# Substitutions in an antibody Fv against ribosomal protein L7AE

The target is LSU ribosomal protein L7AE from Eubacteriales: MTASSKMLSYLGFARKSGNLMRGYNTCLSLVEGGKVRLLIVAEDGAEGTKKRFRQKCAVSGTAFRIYGNSDELSRMTGGGGTVYAVTDENFANVIIREIDRTGSEGEMCNDEKGI

The starting Fv, numbered sequentially along each chain, is: VH: EVQLVESGGGLVQPGGSLRLSCAASGFTFRDFIMNWVRQAPGKGLEWVGEIMSKEILGTTHYAESVKGRFTISRDDSKNSLYLQMNSLKTEDTAVYYCARDSWNYLGYTEEDYKMFPWGQGTTVTVSS VL: DIVMTQTPLSLSVTPGQPASISCKSSQSLLYYDDKTDLNWVLQKPGQSPQRLIYEASNRASGVPDRFSGSGSGTDFTLKISRVEAEDVGVYYCMQTYIRRTFGQGTKLEIK

Backbone model:
């Protein structure tokens, strides 16, 4: 599935401003620490990864989405991987709105209405 | 043709406040990320902070050295960027520059605008 | 924060001779499509900073072709093939990968 160009642009800006973290262990630590406003797992991520982060986000009240493919996401974020954490509420809100506008299937842990 | 003009610098005592302005012209100001950078006398350049375009909700970010004391704002109707400086310290003495950064989205990111151009600077002196 | 380290911090060059300035980042500045978020800025005496190089190797408009940038990842170099008197100033590398960070600066002098 191809992520929207608008969502990818927001992800790039989040990265450039230091509001995006990537990678399984980093994102897991941040979710457990309550630092994450939106957790994204790529659609081609491992099912175990999706399951674990869905559960961790549910416990922590963190917004959770399965969206995009890892190739597209890594191009915009500057690194490989399937797990991304948006730590800024404003970026998280616009990204969630864009994901949900395109009809993406998402597992919502504690869905926050957008701005 | 693109111009950035800083103003509002001056002499202020430690603990005081000062507000700097940056007047922009020659480009669509509301579409761009804007930065403040400072340079203490005889020292190198230090990034102070940024403010995103309104489309990215005007989000701001600051260097640790100024976080909690400085506030960046913008008024797109006046093509103006501001830096409110509170609880000033002698180490805040510097020339302050504004600089244009990446233009905001239309589904895209443009690299050609990063930290270009810079204004001429305005001098802030924090001294007893 | 990404730390940018320049060497040397000072450079004295006879006119017409080459000069080379190194910049190292504490983490990779490589970005999508092999683009690199590394820039070079020159501050001439009494002037505000001006852009020389963007994306590691692209000369900004109006910059003479004696200036060239190279490198990717963490190691970058600015070269001036033949230094002229007008090249005097302080050269900074600046990363734009996450927020902005400058190197310490390299002061270029003639003699």
């Amino acid at each position: 599935m191809t992520a929207s160009s608008k969502m990818l642009s927001y992800l790039g800006f989040a990265r450039k401003s230091g509001n995006l973290m990537r990678g399984y262990n980093t994102c897991l630590s941040l979710v457990e620490g309550g630092k994450v406003r939106l957790l994204i797992v790529a659609e081609d991520g491992a099912e175990g990864t999706k399951k674990r982060f869905r559960q961790k986000c549910a416990v922590s009240g963190t917004a959770f989405r399965i969206y995009g493919n890892s190739d597209e996401l890594s191009r915009m974020t500057g690194g490989g991987g399937t797990v991304y954490a948006v730590t800024d509420e404003n970026f998280a809100n616009v990204i969630i709105r864009e994901i949900d506008r395109t009809g993406s299937e998402g597992e919502m842990c504690n869905d926050e209405k957008g701005i | 043709e693109v111009q950035l003009v800083e103003s509002g610098g001056g002499l202020v005592q430690p603990g005081g406040s000062l507000r700097l302005s940056c007047a922009a012209s020659g480009f669509t100001f509301r579409d761009f990320i804007m930065n403040w950078v400072r340079q203490a006398p005889g020292k190198g350049l230090e990034w102070v902070g940024e403010i995103m375009s309104k489309e990215i909700l005007g989000t701001t970010h600051y260097a640790e050295s100024v976080k909690g004391r400085f506030t960046i704002s913008r008024d797109d109707s006046k093509n103006s960027l501001y830096l409110q400086m509170n609880s000033l310290k002698t180490e805040d003495t510097a020339v302050y520059y504004c600089a244009r950064d990446s233009w905001n989205y239309l589904g895209y990111t443009e690299e050609d605008y990063k930290m270009f151009p810079w204004g001429q600077g305005t001098t802030v002196t924090v001294s007893s | 924060d990404i730390v940018m380290t320049q060497t040397p911090l000072s450079l004295s060059v006879t006119p017409g001779q080459p000069a080379s300035i190194s910049c190292k980042s504490s983490q990779s500045l490589l970005y999508y499509d092999d683009k690199t978020d590394l820039n070079w800025v020159l501050q001439k005496p009494g002037q505000s900073p001006q852009r020389l190089i963007y994306e590691a190797s692209n000369r900004a408009s109006g910059v003479p072709d004696r200036f060239s940038g190279s490198g990717s990842g963490t190691d970058f170099t600015l070269k001036i093939s033949r230094v002229e008197a007008e090249d005097v100033g302080v050269y900074y590398c600046m990363q734009t990968y996450i927020r902005r960070t400058f190197g310490q600066g390299t002061k270029l002098e003639i003699k």

All structures and binding effects described here are computed by a model, not measured in a laboratory.

1. The first design makes the substitution heavy M52Y in CDR-H2. The starting Fv has no reliable placement on the target, so the methionine's contacts are unknown. Predicted affinity is higher with tyrosine, and this becomes the working design. The new ring rests against target F13, S17 and F91, and its broad face probably suits the two phenylalanines better than a flexible methionine does.

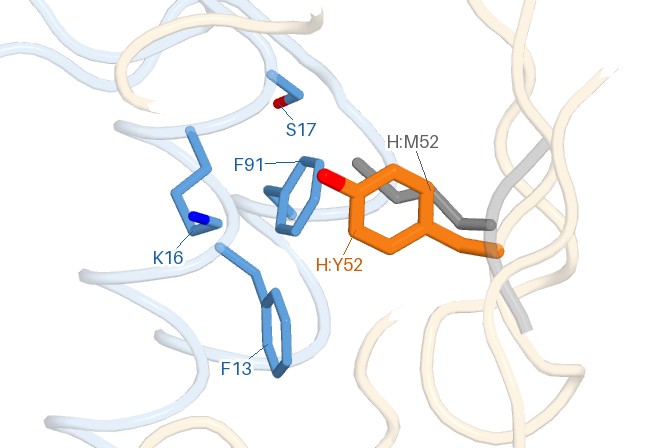
Heavy M52Y is shown near target F13, K16, S17 and F91, with the old side chain gray, the new one orange and the target residues blue. Throughout, dashed lines are the polar contacts of just the one model drawn; the discussion ignores those that don't recur across predictions.

2. Light Y97K replaces a CDR-L3 tyrosine that lies against target R15, hydrogen-bonds to it through its own backbone, and also bonds to the backbone of target T77. Predicted binding is greatly reduced, and the tyrosine stays. The model can no longer place the Fv with confidence. Loss of the ring and a new positive charge beside an arginine are both plausible causes.

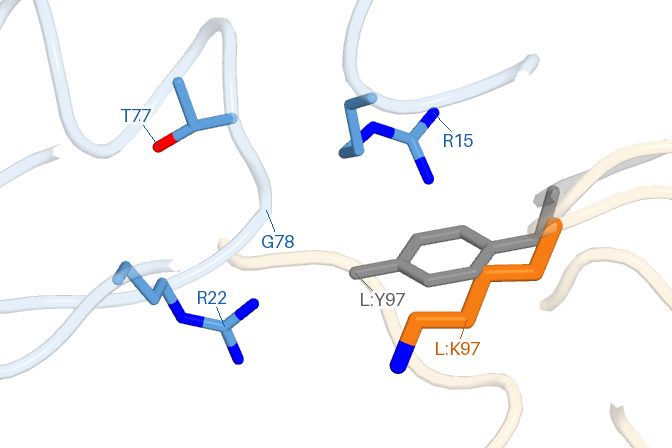
Light Y97K is shown with target R15, R22, T77 and G78.

3. Heavy Y52T puts threonine in place of the ring that touches target F13, S17 and F91. The calculation strongly disfavors it, leaving the working design as it was. No dependable binding arrangement emerges. Threonine has a hydroxyl too, but is probably too short to cover this patch.

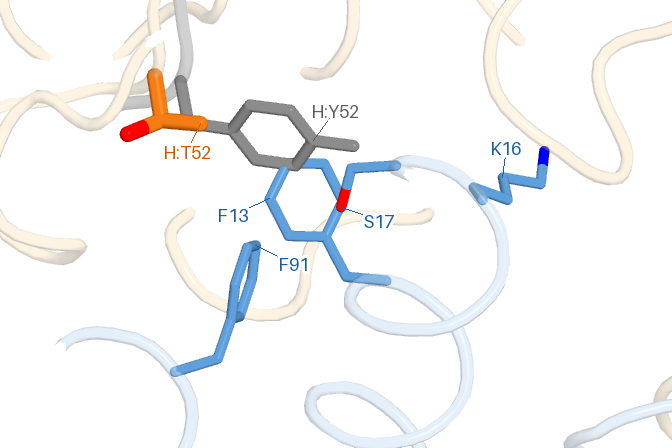
Heavy Y52T appears beside target F13, K16, S17 and F91.

4. Heavy Y52H offers a different ring to the same target residues, F13, S17 and F91. Predicted affinity is much lower, and tyrosine is again retained. The placement of the Fv becomes uncertain. Aromatic character alone seems insufficient, perhaps because histidine is smaller and more polar.

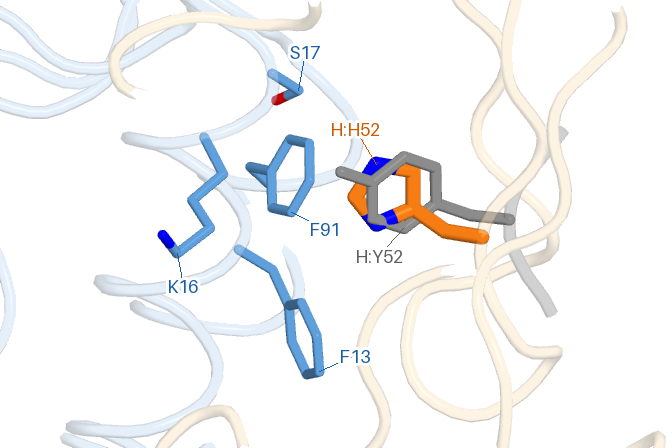
Target F13, K16, S17 and F91 are drawn around heavy Y52H.

5. This design combines heavy N104I with light Y32W and light D37W. Heavy N104 only grazes target S9 and F13. In CDR-L1, light Y32 leans on target R75 and M76 and shares a backbone hydrogen bond with that arginine, while light D37 forms salt bridges with target R15 and K16. The set is predicted to impair binding severely and is dropped. It yields no trustworthy complex. Removing an acid from two basic partners and adding two bulky rings could both be costly, but the effects cannot be separated.

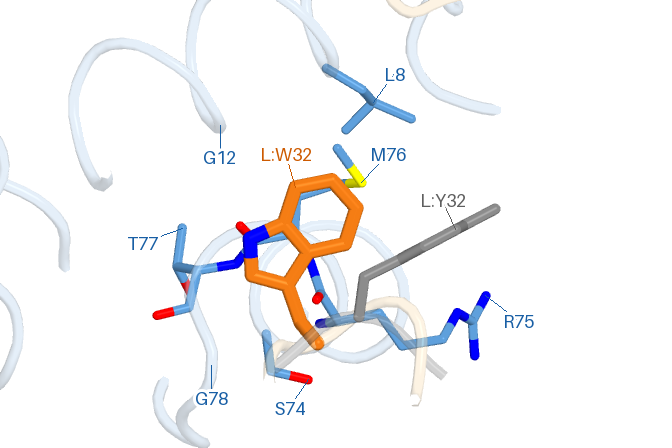
Light Y32W is laid onto the earlier design's pose, with target L8, G12, S74, R75, M76, T77 and G78.

6. Light T36S in CDR-L1 and light A60S in CDR-L2 change two residues that have no persistent contact with the target. Predicted binding is improved, and both enter the working design. Neither serine makes a steady contact either. Elsewhere, heavy W103 settles against target F13 and K16, heavy I56 leaves target F91, and heavy K114 is no longer close to the like charge of target K16. A shift in the loops may relieve repulsion, though the contacts do not show how either serine would cause it.

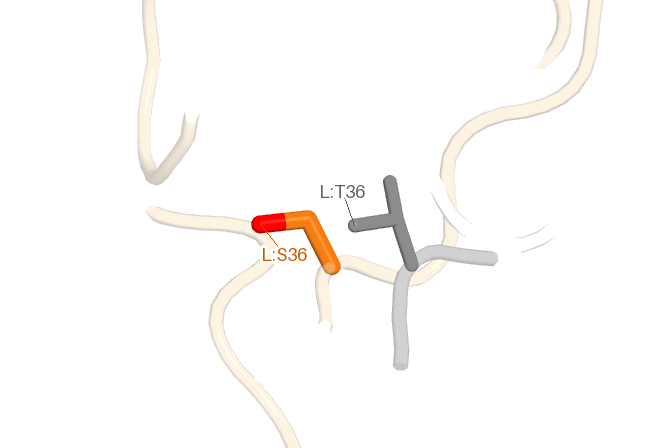
Light T36S is shown with no target residue near enough to draw.

7. Light Y97L exchanges the tyrosine that engages target R15 and the backbone of target T77 for an aliphatic side chain. It is predicted to diminish binding and is not kept. Leucine preserves the packing and backbone hydrogen bond with target R15, but loses the bond to target T77. The salt bridges from light D37 to target R15 and K16 also disappear, as does the backbone bond from light T96 to target K16. Nonpolar bulk appears to do part of the tyrosine's job, while the hydroxyl may help align the surrounding polar contacts.

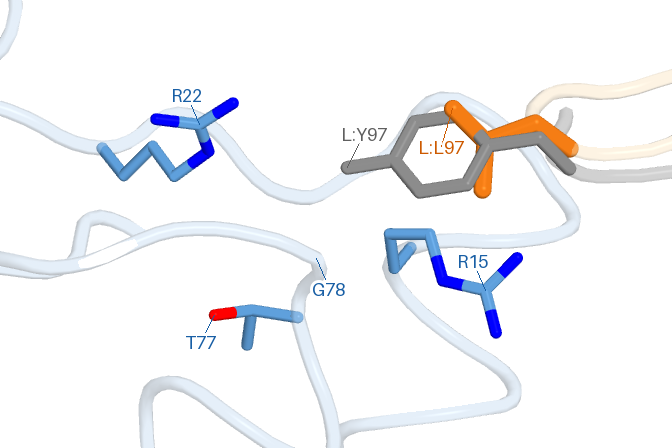
Light Y97L appears with target R15, R22, T77 and G78.

8. Heavy L106V shortens a CDR-H3 residue whose backbone hydrogen-bonds to target S9. Predicted affinity is lower, so leucine remains. Valine merely brushes target S9, heavy L57 loses its packing against target F91 and V94, and heavy W103 comes away from target F13. Heavy E55 gains a salt bridge to target K6 and both packing and a hydrogen bond with target Y10, evidently without making up the loss. Branching close to the backbone may disturb the loop's shape.

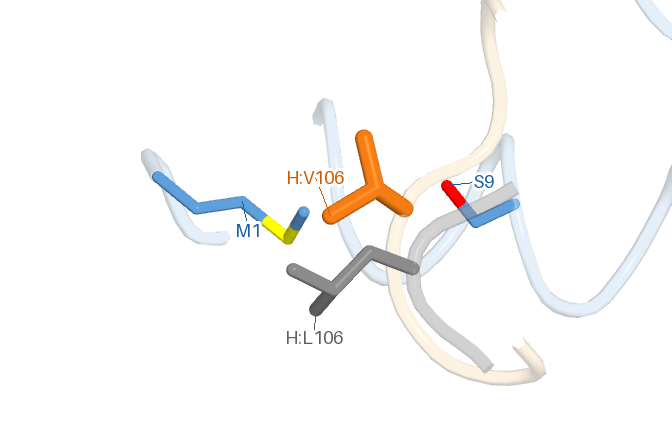
Heavy L106V is drawn with target M1 and S9.

9. Heavy E50D, heavy Y52L and light Y97T are made together. Heavy E50 scarcely reaches target S17. Heavy Y52 covers target F13, S17 and F91 and now also bonds to that serine's backbone, while light Y97 holds target R15 and T77. The combination is heavily disfavored by the calculation and is set aside. With no reliable complex to inspect, the likeliest explanation is the removal of both tyrosines, each already sensitive to replacement alone. The effect of the shorter acid is unknown.

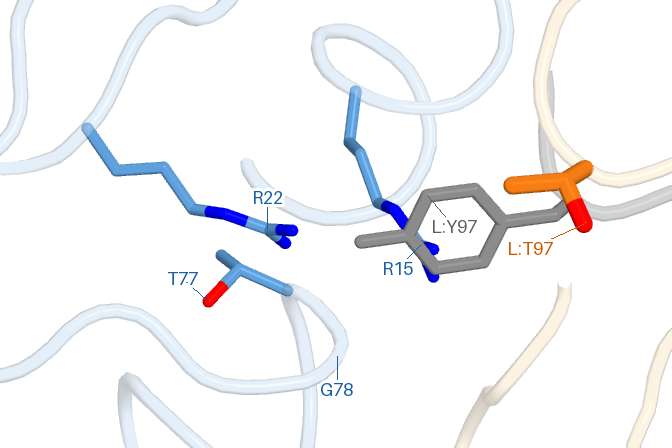
Light Y97T is shown beside target R15, R22, T77 and G78.

10. Light Y97Q places an amide where tyrosine meets target R15 and the backbone of target T77. Predicted binding is sharply reduced, and the working design stands. The Fv finds no convincing position. Glutamine can form hydrogen bonds, yet it fares worse than leucine, which suggests that a substantial nonpolar surface against the arginine matters here.

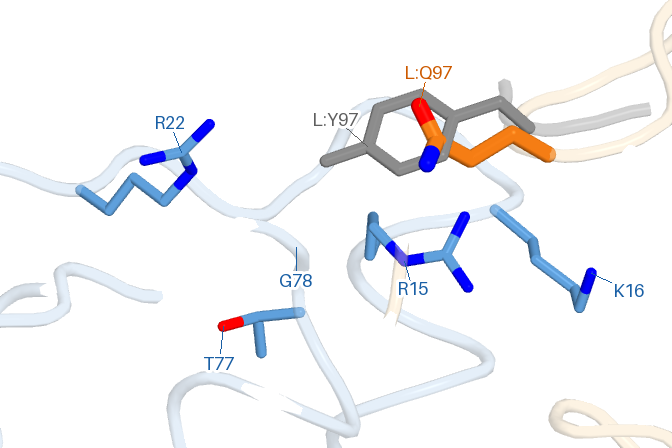
Light Y97Q is overlaid on the earlier design's pose, near target R15, K16, R22, T77 and G78.

11. This design carries heavy Y52M, I56D and G107L. Heavy Y52 contacts target F13, S17 and F91, heavy I56 lies against target Y10 and F13, and heavy G107 lightly touches target S9 and F13. Predicted affinity is far lower, and the set is discarded. The modelled complex is too uncertain to assign contacts. Undoing the substitution from design 1 could account for the loss, and a charge against aromatic side chains may add to it, but no single change is isolated.

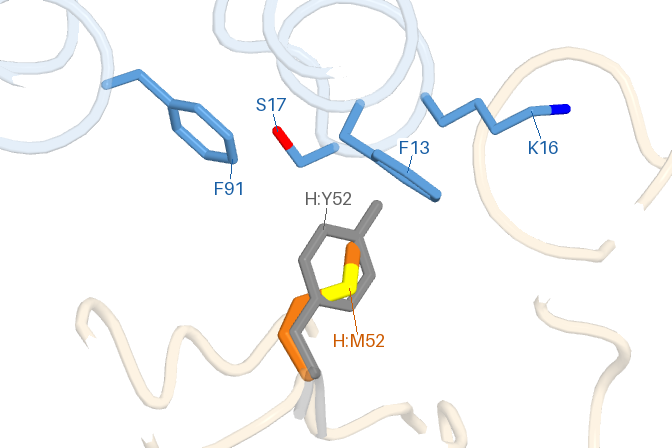
Heavy Y52M is placed on the earlier design's pose, with target F13, K16, S17 and F91.

12. Heavy Y52V replaces the tyrosine that spans target F13, S17 and F91 and bonds to the serine's backbone. Valine is predicted to diminish binding greatly, so it is not adopted. Again the model settles on no clear arrangement. Taken with methionine, threonine and histidine, this suggests that the patch needs a large, flat ring, and that hydrophobicity alone is not enough.

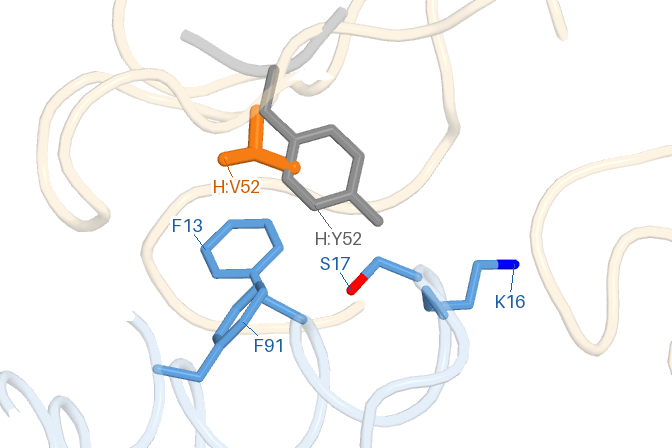
Heavy Y52V is drawn among target F13, K16, S17 and F91.

13. Heavy G58Y in CDR-H2 is combined with heavy N104A and G107L in CDR-H3. Heavy G58 has no lasting target contact, heavy N104 grazes target F13, and heavy G107 grazes target S9 and F13. Together they are predicted to boost binding, and all three join the working design. Heavy L107 now packs against target S5, whereas heavy Y58 makes no steady contact and heavy A104 still only brushes target F13. Heavy E55 gains packing and a hydrogen bond with target Y10, and heavy I56 moves from target F13 to F91. Packing is lost between heavy L57 and target F91, and between heavy W103 and target F13. The leucine may fill space along the target helix, although the gain belongs to the set. Its presence here also suggests that it was not the main problem in design 11.

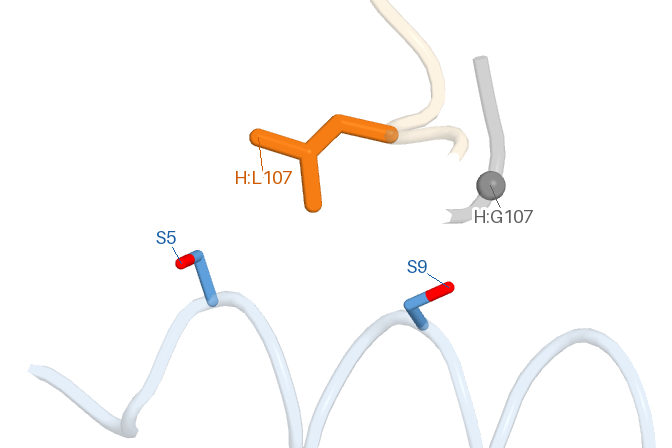
Heavy G107L is shown with target S5 and S9, the old binder laid onto the new pose.

14. Heavy M115Y alters a CDR-H3 residue with no consistent target contact. The substitution is favored by the calculation and is carried forward. The tyrosine has no steady contact of its own, but heavy I56 gains packing against target N90, heavy L106 meets target S5, and heavy Y108 hydrogen-bonds to target R15. Heavy L57 loses target V94. The benefit appears indirect, possibly arising from better support of the loop.

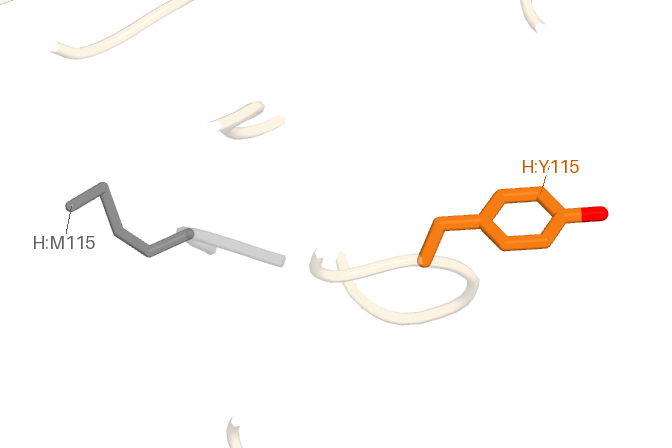
Heavy M115Y is shown with the old binder laid onto the new pose and no target residue close enough to draw.

Design 14 is the best overall, with a confidently modelled interface and much higher predicted affinity than the starting Fv. It carries heavy M52Y, G58Y, N104A, G107L and M115Y, together with light T36S and A60S.

Its sequence is: VH: EVQLVESGGGLVQPGGSLRLSCAASGFTFRDFIMNWVRQAPGKGLEWVGEIYSKEILYTTHYAESVKGRFTISRDDSKNSLYLQMNSLKTEDTAVYYCARDSWAYLLYTEEDYKYFPWGQGTTVTVSS VL: DIVMTQTPLSLSVTPGQPASISCKSSQSLLYYDDKSDLNWVLQKPGQSPQRLIYEASNRSSGVPDRFSGSGSGTDFTLKISRVEAEDVGVYYCMQTYIRRTFGQGTKLEIK

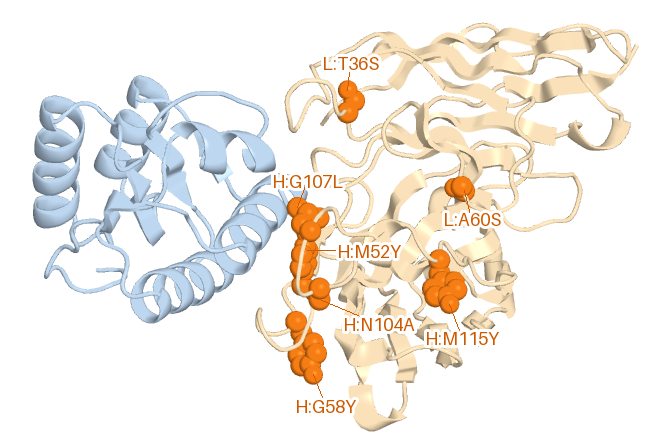
The whole final complex is shown with the target pale blue, the binder pale orange and the side chains that differ from the start as orange spheres.

Against this target, the predictions most clearly favor two tyrosines. Heavy Y52 supplies a broad ring for the patch formed by target F13, S17 and F91. Light Y97 combines packing against target R15 with hydrogen bonds to target R15, R22 and the T77 backbone. No replacement tried at either position matches tyrosine.

Around them, the preferred model places aliphatic side chains on the target's helices: heavy I33 on target F13, heavy I56 on target Y10, N90 and F91, heavy L106 on target S5, and heavy L107 along target S9, G12, F13 and K16. Acids meet the basic residues, with light D37 pairing with target R15 and K16, and heavy E55 with target K6. Heavy Y108 and light Y32 add hydrogen bonds to target R15 and R75, respectively. Of these surrounding positions, only heavy 106 is tested alone, so the other preferences are less certain.

The predictions argue against smaller or non-aromatic residues at heavy 52 and light 97, lysine next to target R15, and valine at heavy 106. More tentatively, they disfavor removing the acid at light 37 or adding one at heavy 56. With the main contacts preserved, they also favor some substitutions that do not touch the target, which may help the loops fit it.